# Shaping a Minibinder for an AMP-Binding Enzyme Domain

A leucine near the target's C-terminus offers a greasy foothold on a helix that also carries charged side chains. The target is an AMP-binding enzyme C-terminal domain-containing protein from rosids, and the binder is an 85-residue helical minibinder that faces it with helices 1 and 3.

Target sequence: MSSLYHVPPAELEALLLNHPDILDAAVIPFPDKEAGQCPMAYISRKPESDLSQKQVINFISEQVAPYKKIRKVAFIDSIPKTPSGKILRKDLIKLASSKL

Starting binder: NRERIKRAIRKRLLALIDAMNEYEDKKEKLSIEEQIKLSEKQYAKAAKVLREMRASGLGSPLAISYARNQMANHARRIRRLRAAQ

The two are predicted to dock like this:
Amino acid sequence: MSSLYHVPPAELEALLLNHPDILDAAVIPFPDKEAGQCPMAYISRKPESDLSQKQVINFISEQVAPYKKIRKVAFIDSIPKTPSGKILRKDLIKLASSKL
Amino acid sequence: NRERIKRAIRKRLLALIDAMNEYEDKKEKLSIEEQIKLSEKQYAKAAKVLREMRASGLGSPLAISYARNQMANHARRIRRLRAAQ
Repeated sequence: MSSLYHVPPAELEALLLNHPDILDAAVIPFPDKEAGQCPMAYISRKPESDLSQKQVINFISEQVAPYKKIRKVAFIDSIPKTPSGKILRKDLIKLASSKL
Repeated sequence: NRERIKRAIRKRLLALIDAMNEYEDKKEKLSIEEQIKLSEKQYAKAAKVLREMRASGLGSPLAISYARNQMANHARRIRRLRAAQ
């Protein structure tokens, strides 16, 4: 019963990119005790930005229904992508997990 | 034993992500000296998980890069904070 699978990652990614300090964003499923999975965001932010996890989560929660809220953030220097620009979600999931 | 090592690495990577977020959430409330100490602690955590990934061969390229970048970022941050004292 995960609410993440009723919300495409692209919707949350597009909202995140509206933030002036966010350069790039990727959303993946992350384990949740209650729902099984919830959204997690990887954020590439401007150099010198003091944008925090709390601020990112609040920014999204003001714009979405409660079940779409992001539960965890990781700040990363760059979002891994293919040469054509597609986000390597499998690699990001592996970073947050001991499995592949 | 291999699976135990994988789980330990996963826990340390997740803890590193959580610790970075804790640092970022709190740093504005900390003195420069406290920020330096916390950054030194984060650097050490990143270095430890990097050493374990390398010793075991069980870290993905992205996980290794993440830990190295966190070490570099905190080293740079410590230098800036010491210059500001």

Every structure and outcome here is computed, and none has been measured in an experiment. Each round makes an edit to the current lead, the best design up to that point.

## Round 1

Q: Binder Leu62, on helix 3, nestles against target Pro80, Asp91, Leu92 and that foothold, Leu95. What happens to affinity with Leu62Asn?

A: Predicted affinity falls sharply, and the edit is dropped. No reliable bound arrangement emerges. A polar amide is probably a poor partner for this largely hydrophobic patch.

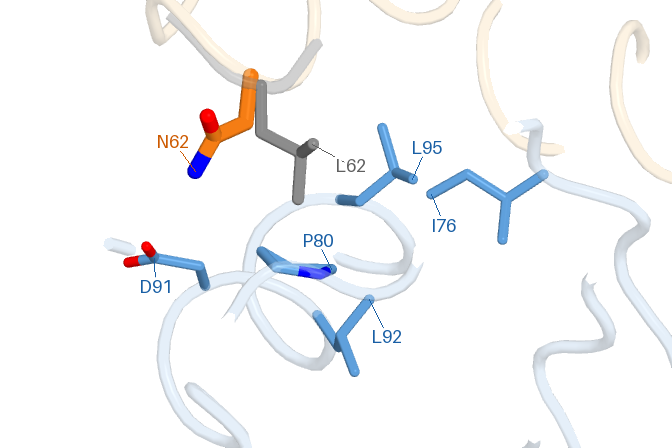
Leu62Asn is overlaid on the earlier pose near target Pro80, Leu92 and Leu95, with the old side chain gray, the new one orange and target residues blue. Each close-up shows one of several predicted models, with close polar atoms joined by dashes; the text follows the consensus of the predictions, so the two can differ.

## Round 2

Q: Binder Lys27, on helix 1, just grazes target Asp50. Would we regret ordering Lys27Phe?

A: Probably; predicted binding gets much worse, so lysine stays. The complex becomes uncertain. Even a glancing lysine may supply an attraction to aspartate that a neutral ring cannot.

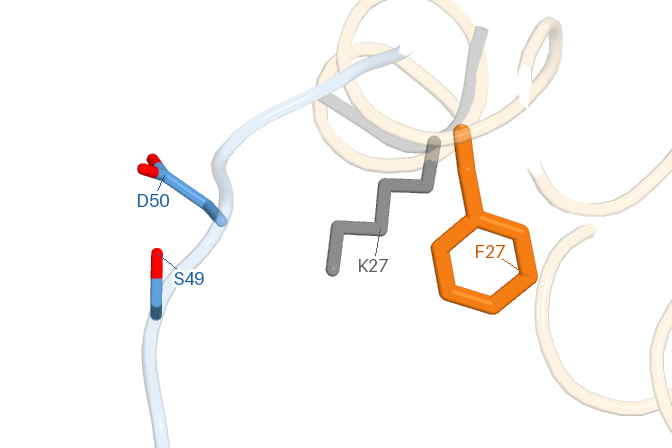
Lys27Phe is overlaid on the earlier pose beside target Ser49 and Asp50.

## Round 3

Q: Binder Ala63, on helix 3, hardly reaches target Leu95. Say we engineer in Ala63Phe: gain, loss, or no real change?

A: No real change is predicted, and alanine stays. The ring meets target Lys94 and Leu95. Binder Leu14 also gains contact with Leu95, but binder Leu62 and Tyr66 lose theirs, suggesting that packing is merely redistributed.

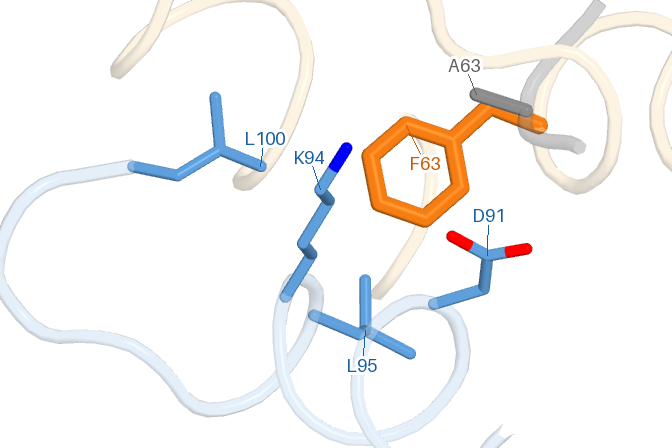
Ala63Phe is shown with target Asp91, Lys94, Leu95 and Leu100.

## Round 4

Q: Binder Leu14, on helix 1, rests against target Phe30 and Ala96. Does Leu14Tyr make a weaker binder?

A: Yes, weaker in the prediction, so the current lead stands. The variant has no dependable placement, though a plausible explanation is that the rigid phenol ring is too bulky here.

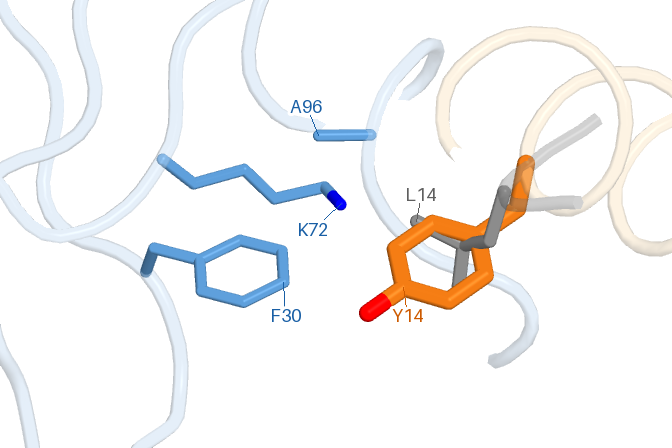
Leu14Tyr is shown with target Phe30, Lys72 and Ala96.

## Round 5

Q: Does the binder do better with Leu14Arg, which puts a charge at that same contact with target Phe30 and Ala96?

A: No, modelled binding is worse, and leucine stays. Again the pose is unresolved. Arginine may be unwelcome between hydrophobic residues and the positive charge of nearby target Lys72.

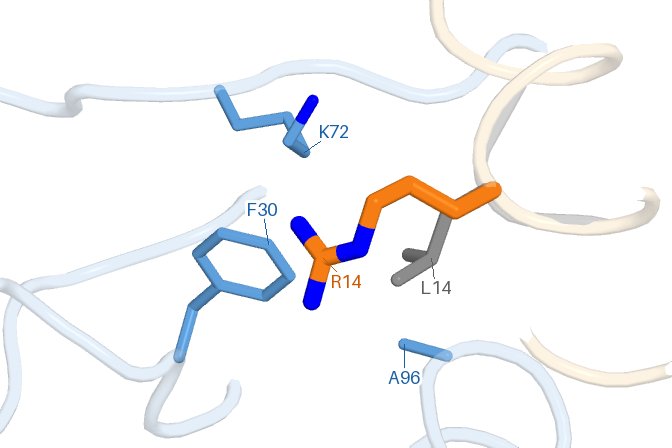
Leu14Arg is overlaid on the earlier pose near target Phe30, Lys72 and Ala96.

## Round 6

Q: Binder Ile17, on helix 1, sits against Ala74 in a target strand. What happens to affinity with Ile17Tyr?

A: Computed affinity drops steeply, and isoleucine is retained. No convincing complex forms. The target's small alanine probably lets the helix approach closely, leaving too little room for tyrosine.

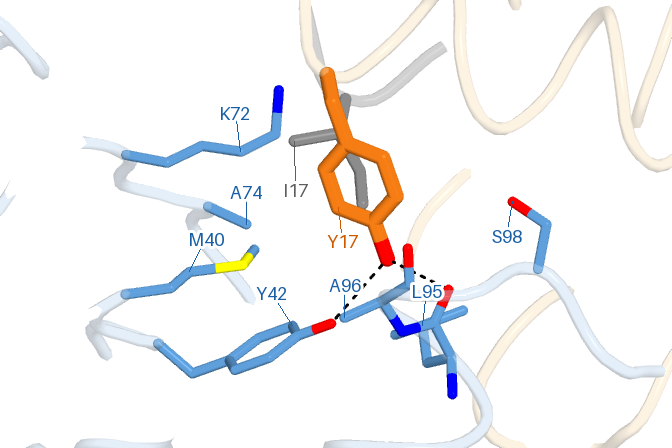
Ile17Tyr appears among target residues including Met40, Tyr42 and Ala74.

## Round 7

Q: Binder Leu13, on helix 1, only brushes target Leu95. Is Leu13Ile an order we would regret?

A: No, it improves predicted binding and enters the current lead. Ile13 now settles against target Leu95, while binder Tyr66 loses that contact and binder Arg10 gains one with target Lys94. Branching closer to the backbone may place the same hydrophobic bulk where it fits better.

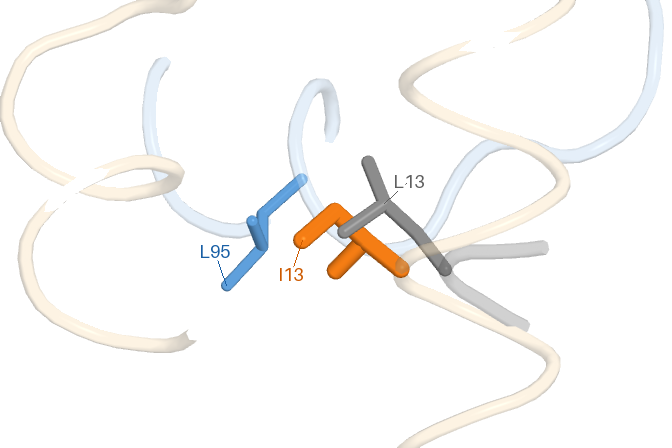
Leu13Ile is shown beside target Leu95.

## Round 8

Q: Say we introduce Leu62Ala, trimming the binder side chain that covers target Pro80, Asp91, Leu92 and Leu95. Gain, loss, or no real change?

A: A large predicted loss, so leucine stays. Alanine still touches target Asp91 and Leu95 but misses Pro80 and Leu92, and binder Leu14 parts from target Phe30. New contacts with target Ile76 and Asp77 do not compensate. Taken with Leu62Asn, this suggests that the position needs both reach and hydrophobicity.

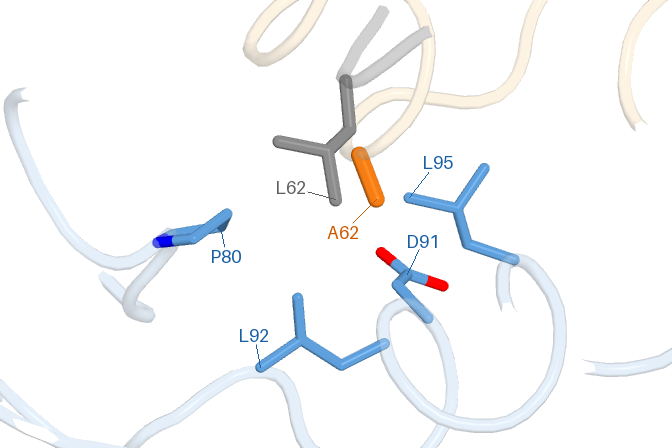
Leu62Ala is shown with target Pro80, Asp91, Leu92 and Leu95.

## Round 9

Q: In the current lead, Tyr66 on helix 3 leans on target Ile76. Does Tyr66Phe weaken binding?

A: No, computed binding is about unchanged, and tyrosine stays. Phenylalanine only skims target Phe75 and Ile76, while binder Arg80 gains a salt bridge to target Asp50. The hydroxyl seems to contribute little.

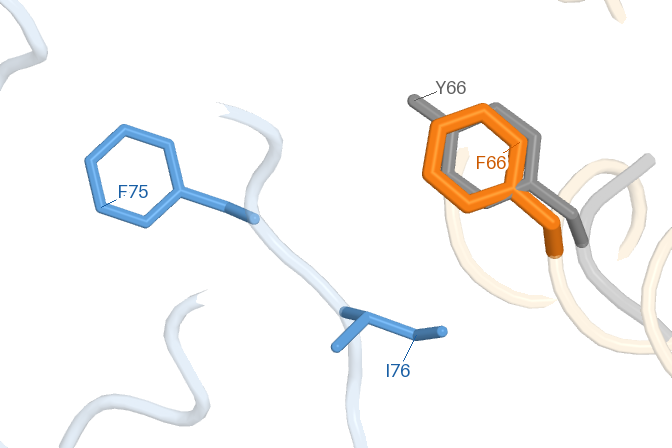
Tyr66Phe is shown beside target Phe75 and Ile76.

## Round 10

Q: Binder Leu14 now touches target Phe30, Lys72 and Ser98. Is binding better with Leu14Ala?

A: No, it is predicted to be about the same, so the edit is not kept. Of those partners, alanine retains only Ser98, and binder Asn73 gains a hydrogen bond to target Asp77. This position apparently tolerates shrinking better than added bulk or positive charge.

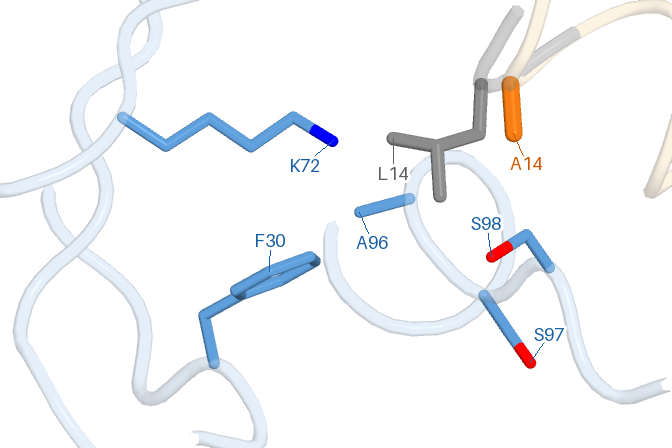
Leu14Ala appears with target residues including Phe30, Lys72 and Ser98.

## Round 11

Q: Binder Asn69, on helix 3, lies against target Asp77 and hydrogen-bonds to it. What happens to affinity with Asn69Gln?

A: Predicted affinity rises, and the edit joins Leu13Ile in the current lead. Glutamine stays against target Asp77 but now bonds to its backbone. The extra methylene probably lets the amide reach a better-placed partner.

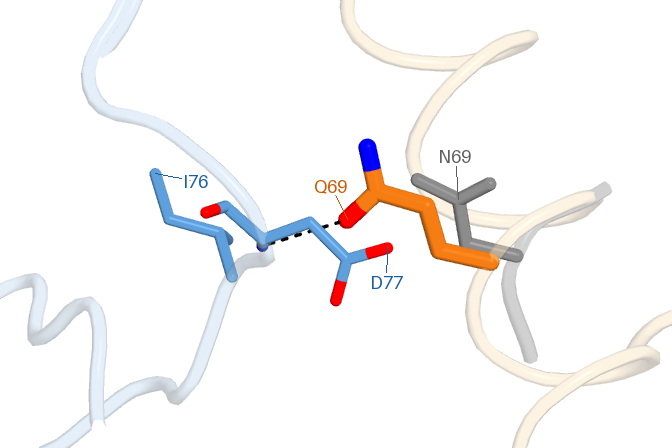
Asn69Gln is shown with target Ile76 and Asp77.

## Round 12

Q: Binder Ser39, on helix 2, makes no lasting contact with the target. Say we build in Ser39Tyr: gain, loss, or no real change?

A: A predicted gain, and the edit is carried forward. Tyrosine makes no lasting contact either, but hydrogen bonds appear from binder Arg10 to the target's Lys94 backbone and from binder Asn73 to target Asp77. It may influence how the binder's helices sit together, though the contacts do not establish a cause.

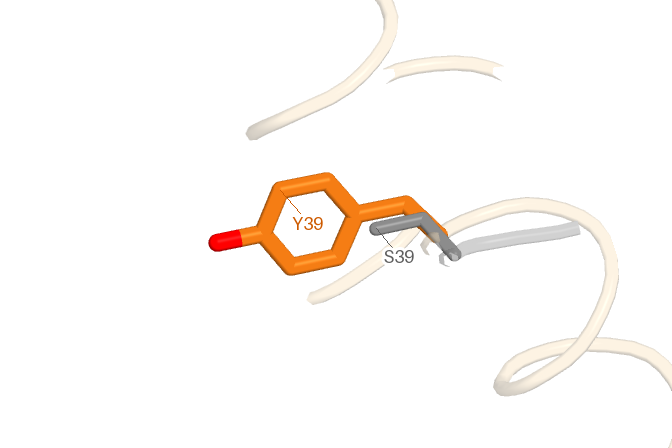
Ser39Tyr is shown with no target residue close enough to draw.

## Round 13

Q: Binder Arg10, on helix 1, runs along target Lys94, Ala96 and Ser97. It hydrogen-bonds to the Lys94 backbone, and its own backbone bonds to that of Ser97. Does Arg10Gln make a weaker binder?

A: Yes, far weaker by prediction, so arginine stays. Glutamine makes only faint contact with target Lys94 and Ser97 through Lys99. It is probably too short to reproduce arginine's combination of packing and hydrogen bonding.

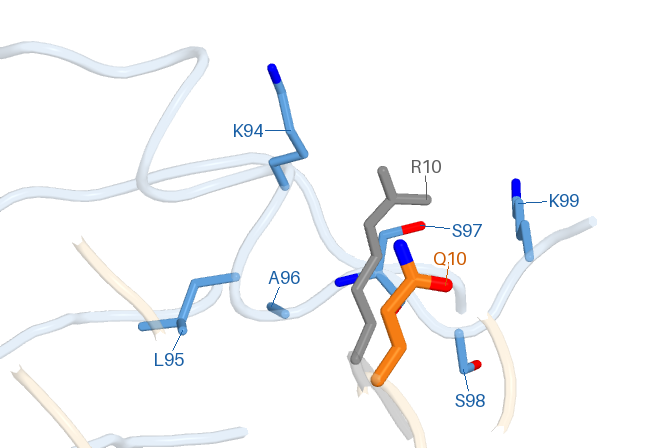
Arg10Gln is shown along target Lys94 through Lys99.

## Round 14

Q: Does the binder do better with Arg10Phe, placing a ring at that same contact with target Lys94, Ala96 and Ser97?

A: No, modelled binding is much worse, and the current lead stands. The ring touches target Ser97 and Ser98, but both hydrogen bonds disappear, and binder Arg7 loses target Leu100. Bulk alone seems unable to replace a long, positively charged hydrogen-bond donor.

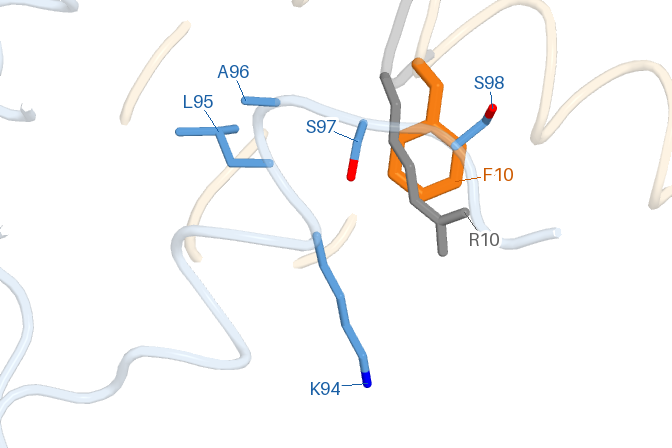
Arg10Phe is shown along target Lys94 through Ser98.

## Round 15

Q: Binder Tyr66 still rests on target Ile76. What happens to affinity with Tyr66Phe now that the binder carries Gln69 and Tyr39?

A: Predicted affinity holds steady, and tyrosine remains. Phenylalanine contacts both target Ile76 and Leu95 this time, again suggesting that the hydroxyl is dispensable.

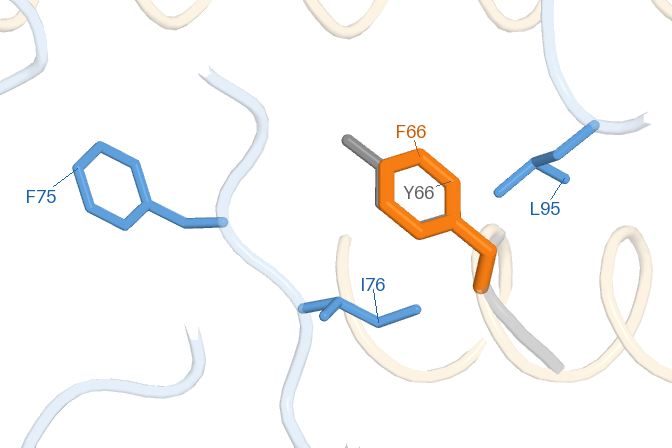
Tyr66Phe is shown with target Phe75, Ile76 and Leu95.

## Round 16

Q: Binder Tyr23, on helix 1, has no consistent partner on the target. Would we regret ordering Tyr23Val?

A: Not really; expected binding is essentially unchanged, though the edit is not adopted. Valine finds no partner either, which likely explains the indifference.

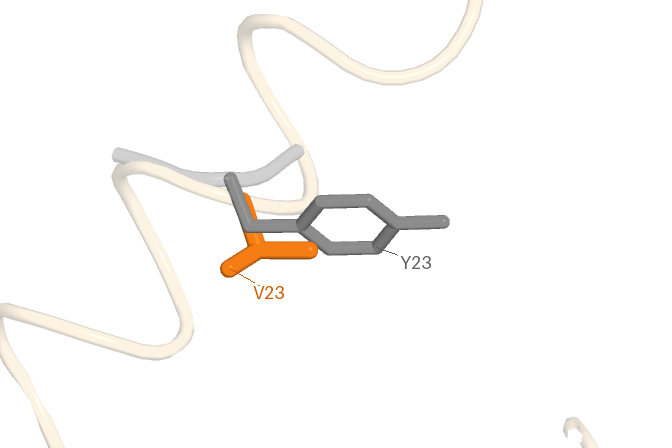
Tyr23Val is shown with no target residue near enough to appear.

## Round 17

Q: Binder Lys11, on helix 1, touches target Leu100 and shares a backbone-to-backbone hydrogen bond with target Ser97. Say we make Lys11Arg: gain, loss, or no real change?

A: No real change in computed binding, so lysine stays. Arginine preserves both interactions and also meets target Ser98. Either long, positive side chain seems adequate.

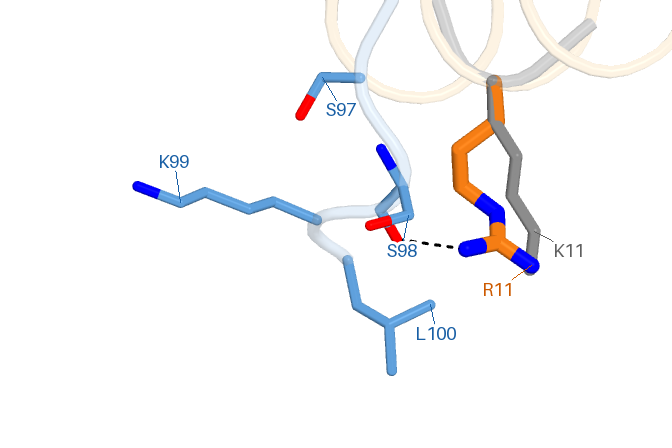
Lys11Arg is shown along target Ser97 through Leu100.

## Round 18

Q: Binder Ile13 presses against target Leu95. Does Ile13Gln weaken binding?

A: Yes, predicted binding is much weaker, and isoleucine stays. Glutamine scarcely reaches Leu95, binder Arg10 loses its hold on target Lys94, and binder Arg7 leaves target Leu100. Binder Tyr66 regains Leu95, without rescuing the result. A snug hydrophobic contact here may help position the neighbouring interactions.

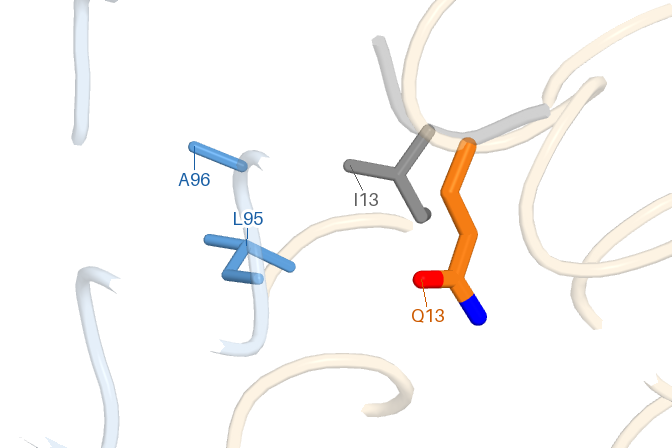
Ile13Gln is shown beside target Leu95 and Ala96.

## Round 19

Q: Binder Leu14 now lies against target Phe30, Lys72, Ala96, Ser97 and Ser98. Is binding better with Leu14Lys?

A: No, it is predicted to be far worse, and the edit is dropped. Lysine keeps packing only with target Ser98 and brings its charge close to target Lys72. Binder Arg10 also loses contacts with target Lys94 and Ser97. Repulsion is a likely contributor, consistent with arginine faring poorly here while alanine is tolerated.

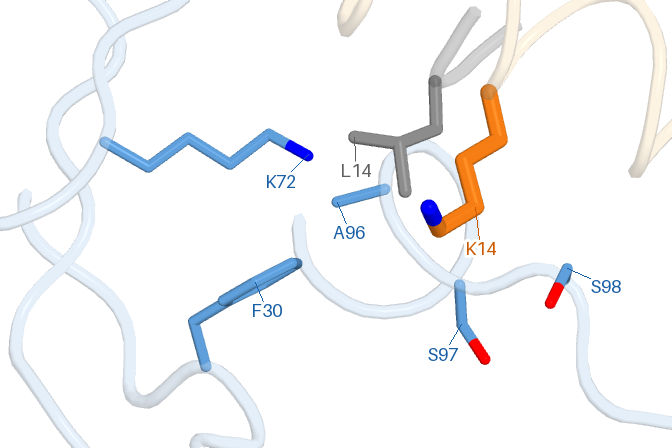
Leu14Lys appears with target residues including Phe30, Lys72 and Ser98.

## What this target wants

The best design carries Leu13Ile/Ser39Tyr/Asn69Gln. It has a confidently modelled interface and is predicted to bind far better than the starting binder.

Final binder: NRERIKRAIRKRILALIDAMNEYEDKKEKLSIEEQIKLYEKQYAKAAKVLREMRASGLGSPLAISYARQQMANHARRIRRLRAAQ

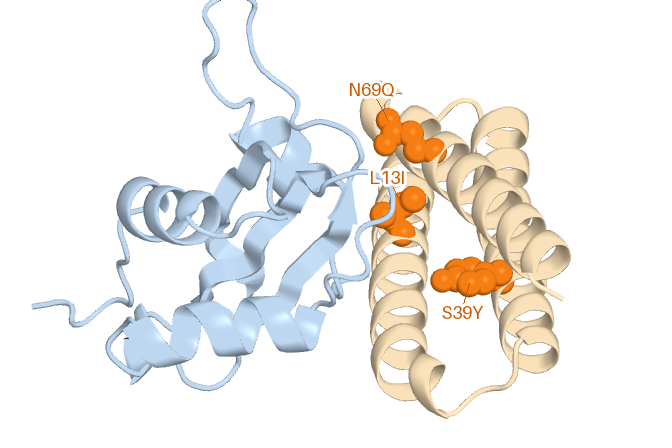
The final complex shows the target in pale blue and the binder in pale orange, with side chains that differ from the start as orange spheres.

The predictions favor well-fitted aliphatic side chains at the heart of the interface: binder Leu62 across target Pro80, Leu92 and Leu95, binder Ile13 against target Leu95, and binder Ile17 over target Ala74. Binder position 14 accepts leucine or alanine.

Around this core, they favor long polar side chains that reach the target's backbone, with binder Arg10 bonding to target Lys94 and binder Gln69 to target Asp77. They also favor binder Tyr39, apparently through an indirect effect, and binder Lys27, which ends in a salt bridge with target Asp50. Binder Asp18, Glu24 and Arg80 pair with target Lys72, Arg45 and Glu48, respectively, and binder Asn21 bonds to target Gln53 and the Val73 backbone, but no edit tests their worth.

The edits tried at binder positions 11, 23, 63 and 66 make little predicted difference. The changes to avoid in the binder, according to the predictions, are a small or polar residue at 62, glutamine at 13, tyrosine at 14 or 17, phenylalanine at 27, loss of the arginine at 10, and a positive charge at 14 beside target Lys72.